Student: The target is a nuclear transport factor 2 family protein from Alphaproteobacteria: MSLAIGLAAGVTLAALAQAPAQQRTPDLVAARIVEEHILRRVADTLDHAVDTKNWTLARAQFADRVALDMSSLGGPRAEVAADELVAGWQRAFRGDKTSLHLRTNHLATVDSDAARMTSHGYAWNRLPEGAVAGVDGPALWEVWGQYDYRFARISGEWRITHFTFVATHDRGPRAVPAAVRPE

The starting nanobody, numbered sequentially along its chain, is: QVQLVESGGGLVQAGASLRLSCAASGSFNSSNIVYMGWYRQAPGKQRELVAAIAAADGSTNYADSVKGRFTISRDRAKNMVYLQMNSLKPEDTAVYYCNFEFGYPYYSTLSWGQGTQVTVSS

Computed backbone of the complex, before any changes:
Amino acid sequence: MSLAIGLAAGVTLAALAQAPAQQRTPDLVAARIVEEHILRRVADTLDHAVDTKNWTLARAQFADRVALDMSSLGGPRAEVAADELVAGWQRAFRGDKTSLHLRTNHLATVDSDAARMTSHGYAWNRLPEGAVAGVDGPALWEVWGQYDYRFARISGEWRITHFTFVATHDRGPRAVPAAVRPE
Amino acid sequence: QVQLVESGGGLVQAGASLRLSCAASGSFNSSNIVYMGWYRQAPGKQRELVAAIAAADGSTNYADSVKGRFTISRDRAKNMVYLQMNSLKPEDTAVYYCNFEFGYPYYSTLSWGQGTQVTVSS
């Protein structure tokens, strides 16, 4: 494509060519910013829900069926009912296990009623002293990794349809995140 | 890929004893077992916990209705769990299900047996 046409008049031609695109570009950017904010809010709400053990709120972020990939940590890679996904987390976090999840570096794309978002994440899980055999003091496990989400707009709301976490680094006793406390 | 097979159920008189056994077989990592237990479901009722044993430290938990009468135990080497049921009552009549819980970072899964009928006649 020869865009250098008319460089002497190119200031005027380039200005005219950019003016219509400039007027529409801010509207498209604003809409993209709003959608990206909403997608981040879904993921942020999920992390908040897990860390506060609000399993009803966690469930609300998902479509009815979810493609889950937790295989980097030895967990399942399968399509599951969202109720079972959340129940599996609820069992893993029951009792006195506490956690914190943080995410950043969000990159999102939206195509009509479908979306994808990747991010980097950091989390810790903690159990009190005595909860993990052979570990002196409180047991702390930390993980760094990457999330890959896909979303669908369902009844006007964005819902997670694909959830992938890839752990890239961890430290601390791996028994902590795997431990399931009796009720 | 985990299959749980219960045995030991049957029909007994009130006051009798039964011992249920559950063997885990198939493809699994026994180091991921975090919890083993027994649930029961009587007709028209929801499935309820009877007894459970934690893999890590062997600690046990019992439903109030069975404390002092039922004992859960395990064979760690064979991945088996047992339920000794003494002083059985008609109220103990139910299908008894073996359950293993497998823990992974952030997630746990449950595996269930097919169930074994226990019937206690008065």
């Amino acid at each position: 494509m020869s865009l250098a046409i008319g460089l002497a008049a190119g200031v005027t031609l380039a200005a005219l060519a950019q003016a219509p695109a400039q007027q529409r570009t801010p509207d498209l950017v604003a809409a993209r910013i709003v959608e990206e904010h909403i997608l981040r809010r879904v993921a942020d709400t999920l992390d908040h829900a897990v860390d506060t053990k609000n399993w009803t709120l966690a469930r609300a972020q998902f479509a009815d069926r979810v493609a889950l990939d937790m295989s980097s940590l030895g967990g399942p890679r399968a399509e599951v009912a969202a109720d079972e996904l959340v129940a599996g987390w609820q069992r893993a976090f029951r009792g006195d296990k506490t956690s914190l999840h943080l995410r950043t570096n969000h990159l999102a794309t939206v195509d009509s009623d479908a979306a994808r978002m990747t991010s980097h994440g950091y989390a810790w899980n903690r159990l009190p002293e005595g909860a993990v055999a052979g570990v002196d003091g409180p047991a702390l496990w930390e993980v760094w990794g990457q999330y890959d989400y896909r979303f669908a707009r369902i009844s006007g709301e964005w819902r997670i349809t694909h959830f992938t976490f890839v752990a890239t680094h961890d430290r601390g006793p791996r028994a902590v995140p795997a431990a399931v406390r009796p009720e | 890929q985990v299959q749980l097979v219960e045995s030991g159920g049957g029909l007994v008189q009130a006051g009798a004893s039964l011992r249920l056994s559950c063997a885990a077989s198939g493809s699994f990592n026994s180091s991921n077992i975090v919890y083993m237990g027994w649930y029961r479901q009587a007709p028209g009722k929801q499935r309820e916990l009877v007894a459970a044993i934690a893999a890590a430290d062997g600690s046990t938990n019992y439903a109030d209705s069975v404390k002092g009468r039922f004992t859960i135990s395990r064979d760690r080497a064979k991945n088996m769990v047992y339920l000794q049921m003494n002083s059985l009552k008609p109220e103990d009549t139910a299908v008894y299900y073996c359950n293993f819980e497998f823990g992974y970072p952030y997630y746990s899964t449950l595996s269930w047996g097919q169930g074994t009928q226990v019937t206690v006649s008065s």

Tutor: All structures and outcomes here are predictions, with no experiment behind them.

Student: The first round combines G103->W and Y104->L in the binder's CDR3. What happens?

Tutor: The design ranks far lower. Originally G103 grazes target A178 and Y104 lies against the target's loop glycines G74 and G75; afterwards the model finds no reliable pose. Tryptophan may crowd the site, or leucine may miss the flat backing a ring gets from glycines. The start remains the reference, our best so far.

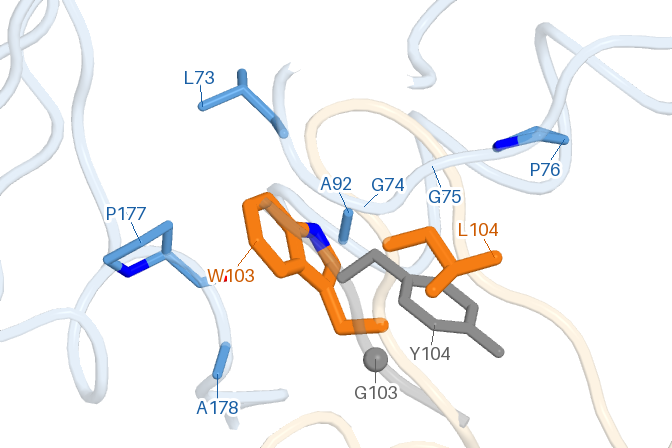
G103->W and Y104->L near target G74, G75 and A178, with old side chains gray, new ones orange and target residues blue. These views use one predicted model apiece and draw its polar contacts as dashes; the text goes by what most predictions agree on, which may be fewer bonds.

Student: What about G103->I with L110->I, also in CDR3?

Tutor: Computed binding is about unchanged. I103 reaches target A92, A178 and V180, and I110 rests on R91 as leucine does, but binder E101 loses touch with V180. Gains and losses may cancel, and neither mutation is kept.

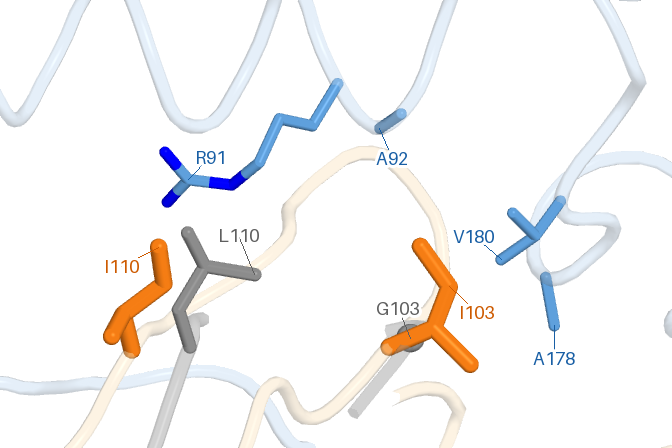
G103->I and L110->I with target R91, A92, A178 and V180.

Student: And Y106->N with Y107->F, in the same loop?

Tutor: This pair ranks higher and becomes the reference. Y106 fills a largely hydrophobic pocket including target M70, F93 and W141, and hydrogen-bonds to H101. The smaller N106 gives up much of that, but bonds to K97, N125 and, backbone to backbone, P177. F107 keeps tyrosine's contacts with target L68, P76, L85, G88 and W89, a nonpolar patch that may have no use for a hydroxyl. Either mutation could be responsible.

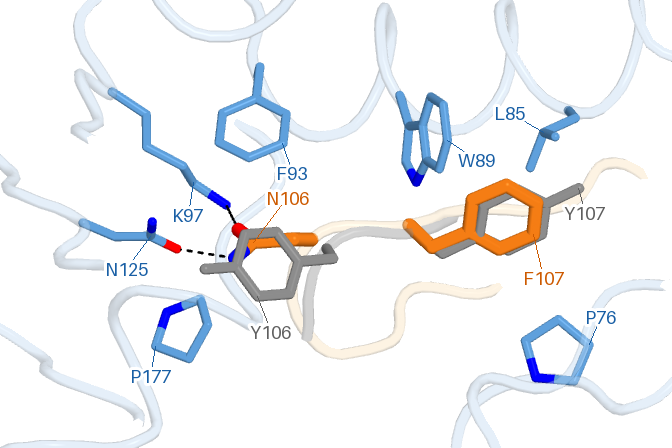
Y106->N and Y107->F among target L85, W89, F93, K97 and N125.

Student: What does N106->Q do from there?

Tutor: Computed binding goes up, so Q106 is carried forward. It trades the hydrogen bond to target K97 for one to H101, keeps those to N125 and P177, and adds packing on W141. The extra methylene probably lets the amide reach both polar strand residues, H101 and N125.

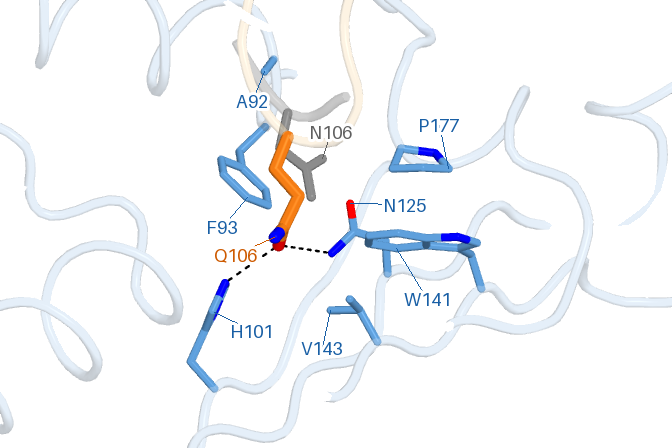
N106->Q beside target F93, H101, N125 and W141.

Student: How does L110->D fare?

Tutor: It probably ranks lower, and we keep leucine, which leans on R91 in a target helix. Aspartate retains that contact and adds salt bridges to R91 and R181, while binder E101 and F107 lose contact with V180 and M70, respectively. Exposed salt bridges compete with water, so they may bring little.

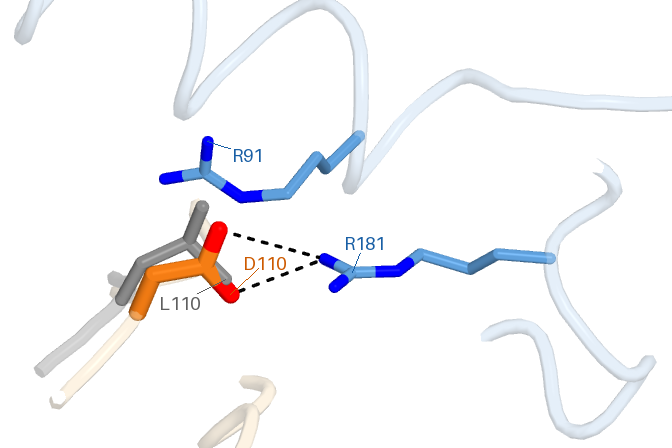
L110->D with target R91 and R181.

Student: What about G103->L alone?

Tutor: The design is superior by the score and takes over as the reference. Where glycine hardly meets the target, leucine packs against A92 and A178, plausibly filling a gap between these helical alanines. Binder E101 also gains a salt bridge to R94, though Q106 loses its backbone bond to P177.

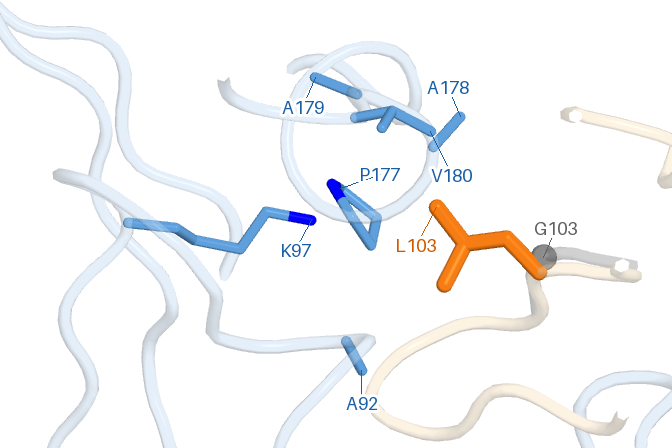
G103->L near target A92 and A178.

Student: And F107->L?

Tutor: It ranks about level, so phenylalanine stays. Leucine loses target L68 but still covers P76, L85, G88 and W89, suggesting that hydrophobic bulk matters more here than aromaticity.

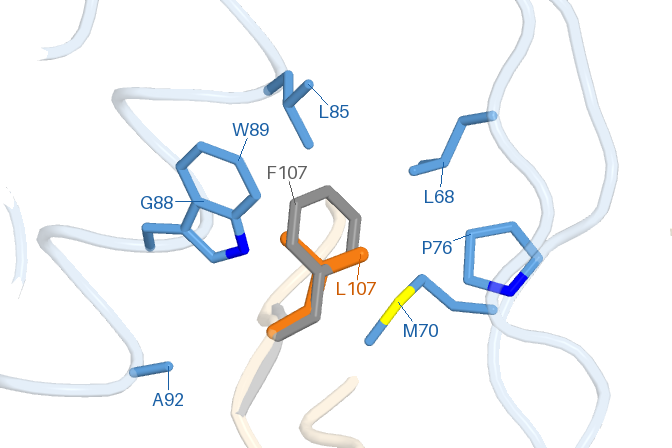
F107->L against target L68, P76, L85 and W89.

Student: In CDR1, what does V34->N do?

Tutor: The nanobody is much less likely to bind, by the model. Valine sits against target V180, whereas asparagine only brushes R94 and residues 177 to 179. The pose shifts, and binder Q106 loses its hydrogen bond to N125. That small hydrophobic contact may help position the whole binder, so valine stays.

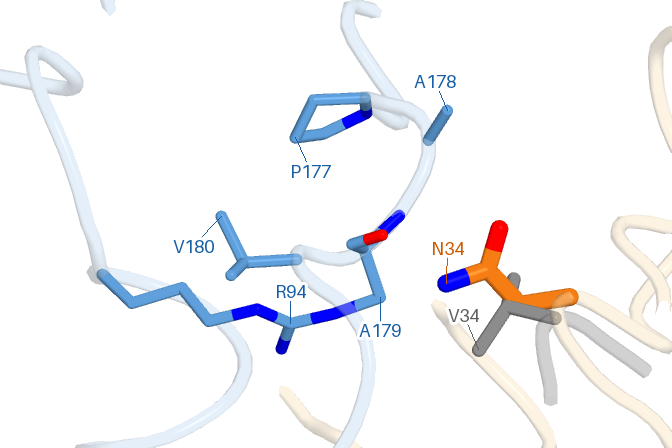
V34->N near target R94, A179 and V180.

Student: Back in CDR3, E101->N?

Tutor: Computed binding drops sharply, leaving the reference as it is. Glutamate forms a salt bridge with target R94; with the shorter, neutral asparagine, no dependable pose emerges. This charge pair appears to be an anchor.

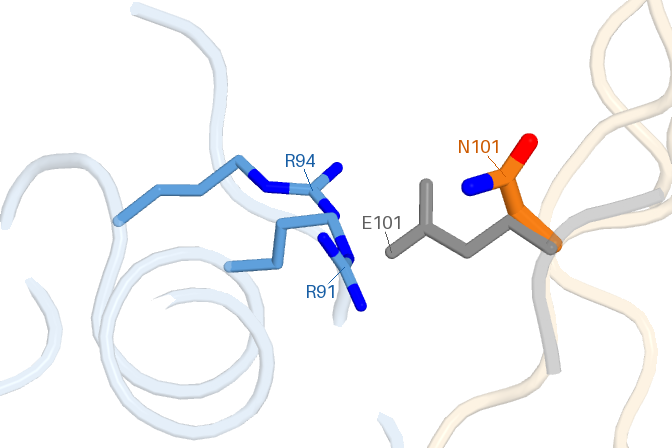
E101->N laid onto the earlier design's pose, with target R91 and R94.

Student: What comes of F107->D?

Tutor: It is far inferior by the score and is dropped. The ring's packing around target L85 and W89 gives way to a complex the model cannot place with confidence. Burying a carboxylate in that nonpolar patch, near E84, is presumably costly.

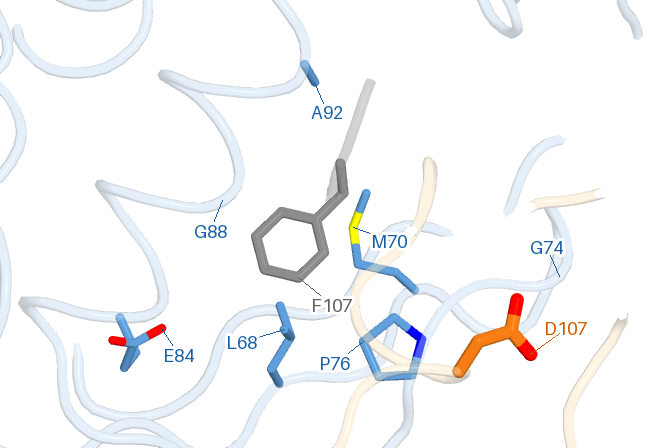
F107->D laid onto the earlier design's pose, near target L68, P76 and E84.

Student: How about P105->V, also in CDR3?

Tutor: That ranks much lower, so proline stays. Both residues touch target L73, W141 and P177, but with valine, binder Q106 loses its bond to N125 and T109 leaves P76. Proline's constrained backbone may hold the loop in shape for its neighbours.

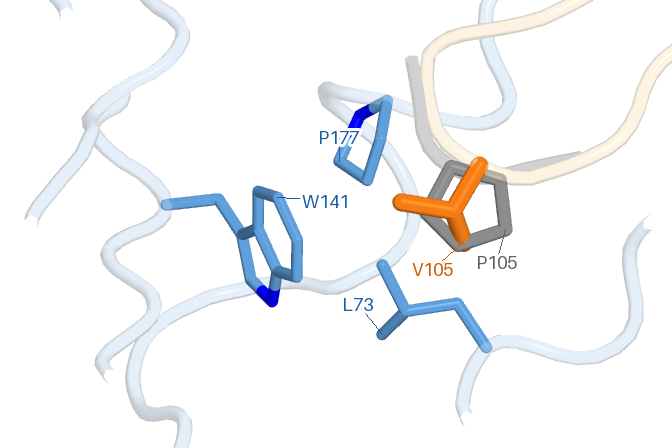
P105->V among target L73, W141 and P177.

Student: And T109->I, further along the loop?

Tutor: Computed binding falls steeply, and threonine is retained. Either side chain contacts target P76, so the contacts leave this drop unexplained.

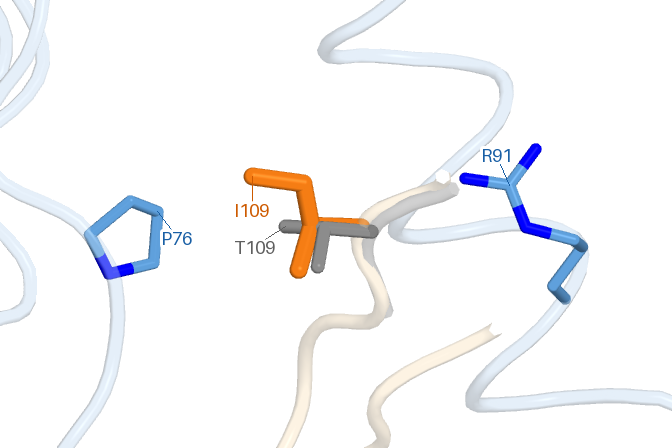
T109->I with target P76 and R91.

Student: What happens with Y35->G in CDR1?

Tutor: By the model, binding becomes far less likely, so tyrosine stays. It rests on target V180, while glycine makes no lasting contact. Removing the ring probably costs both packing and local rigidity.

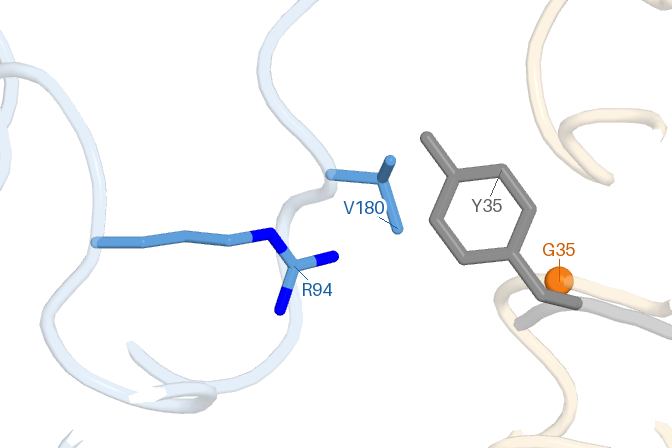
Y35->G near target R94 and V180.

Student: What does L110->D do now that the reference carries L103?

Tutor: It ranks far lower and is again set aside. Leucine's packing on target R91 is replaced by a salt bridge, this time without R181. Together, the two attempts suggest that covering the arginine's hydrocarbon stem serves better here than pairing with its charge.

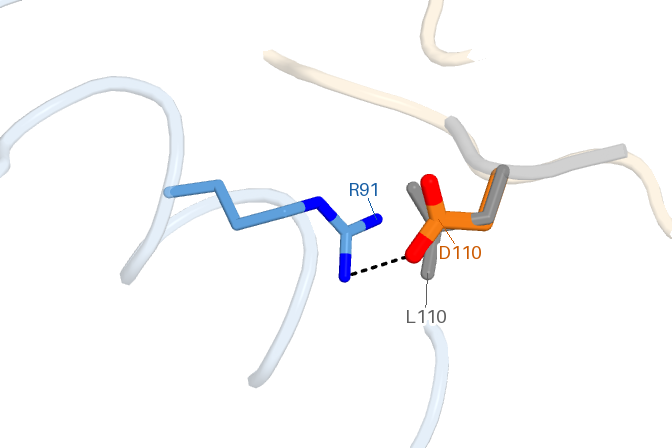
L110->D beside target R91.

Student: And F107->S?

Tutor: Computed binding goes down a long way, and phenylalanine stays. Serine loses target L68 and P76 and only skims L85, G88, W89 and A92. Given the leucine and aspartate results, this patch seems to need a large nonpolar side chain.

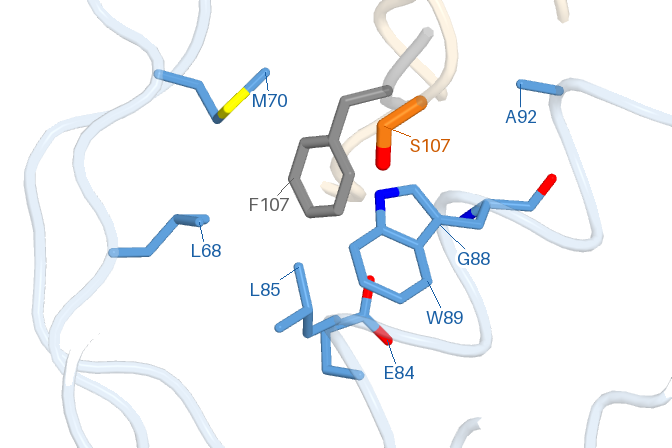
F107->S near target L68, L85, G88 and W89.

Student: What about P105->A?

Tutor: It is inferior by the score, though less so than valine, and is not kept. Alanine preserves the contacts with target L73, W141 and P177, so they do not explain the loss. Both substitutions fit a role for proline in shaping the loop.

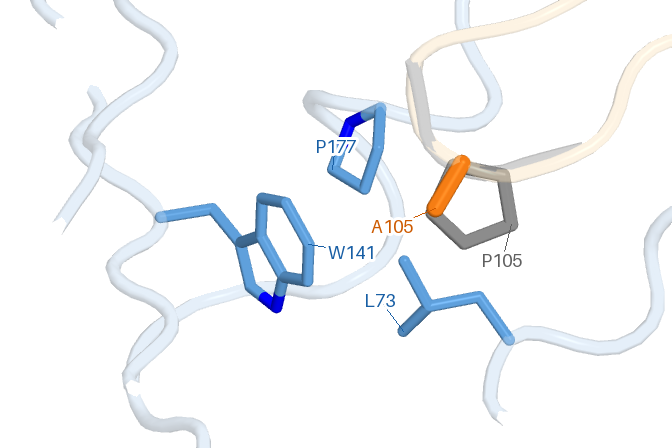
P105->A with target L73, W141 and P177.

Student: How does Q106->T compare?

Tutor: It ranks lower, so glutamine remains. Threonine still touches target F93 and W141 but loses the hydrogen bonds to H101 and N125, probably because it is too short to reach them.

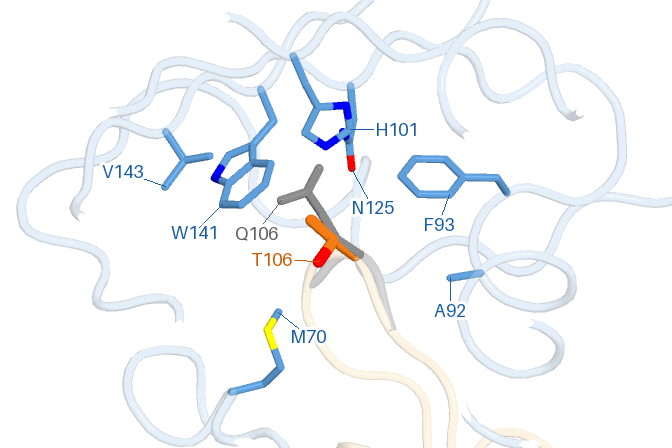
Q106->T beside target F93, H101, N125 and W141.

Student: And S108->R together with L110->I, in CDR3?

Tutor: The pair is much less likely to bind, by the model, and is discarded. S108 nestles against the target helix, hydrogen-bonding to G88 and R91, and L110 lies on R91; the variant has no credible pose. Arginine could clash there or repel R91. Since L110->I appears in an earlier neutral pair, S108->R is the likelier cause, though it is never tested alone.

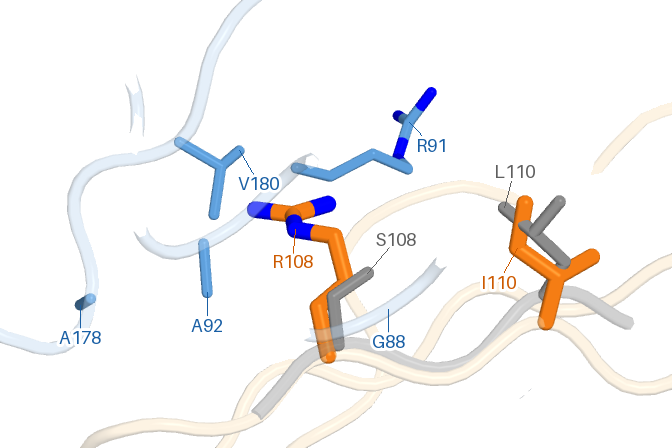
S108->R and L110->I near target G88, R91 and A92.

Student: Which design is best overall?

Tutor: The one carrying G103->L, Y106->Q and Y107->F. It ranks far higher than the start, and its predicted interface is confident: QVQLVESGGGLVQAGASLRLSCAASGSFNSSNIVYMGWYRQAPGKQRELVAAIAAADGSTNYADSVKGRFTISRDRAKNMVYLQMNSLKPEDTAVYYCNFEFLYPQFSTLSWGQGTQVTVSS

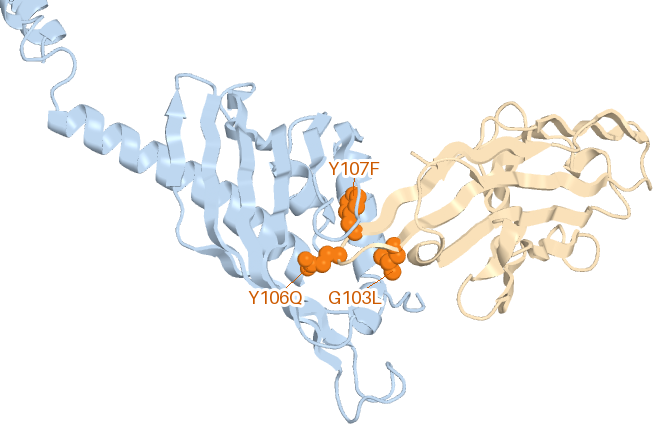
The whole final complex, target pale blue and binder pale orange, with side chains that differ from the start as orange spheres.

Student: So what does this target want from a binder?

Tutor: The predictions favor an interface carried mainly by CDR3. At binder position 106, they prefer glutamine, whose amide reaches target H101 and N125. At 107, they favor phenylalanine or leucine against L85 and W89, and at 103, leucine between A92 and A178.

Around these, they favor keeping P105 for loop shape, E101 for its salt bridge to target R94, T109 by P76 and L110 on R91, with V34 and Y35 from CDR1 against V180. Y104 on the glycine loop and the small S108 against the helix also look worth keeping, though both are only changed in pairs.

The predictions disfavor small polar or charged residues at 107, threonine at 106, aspartate at 110, isoleucine at 109, and giving up the proline, the glutamate's charge or the CDR1 packing.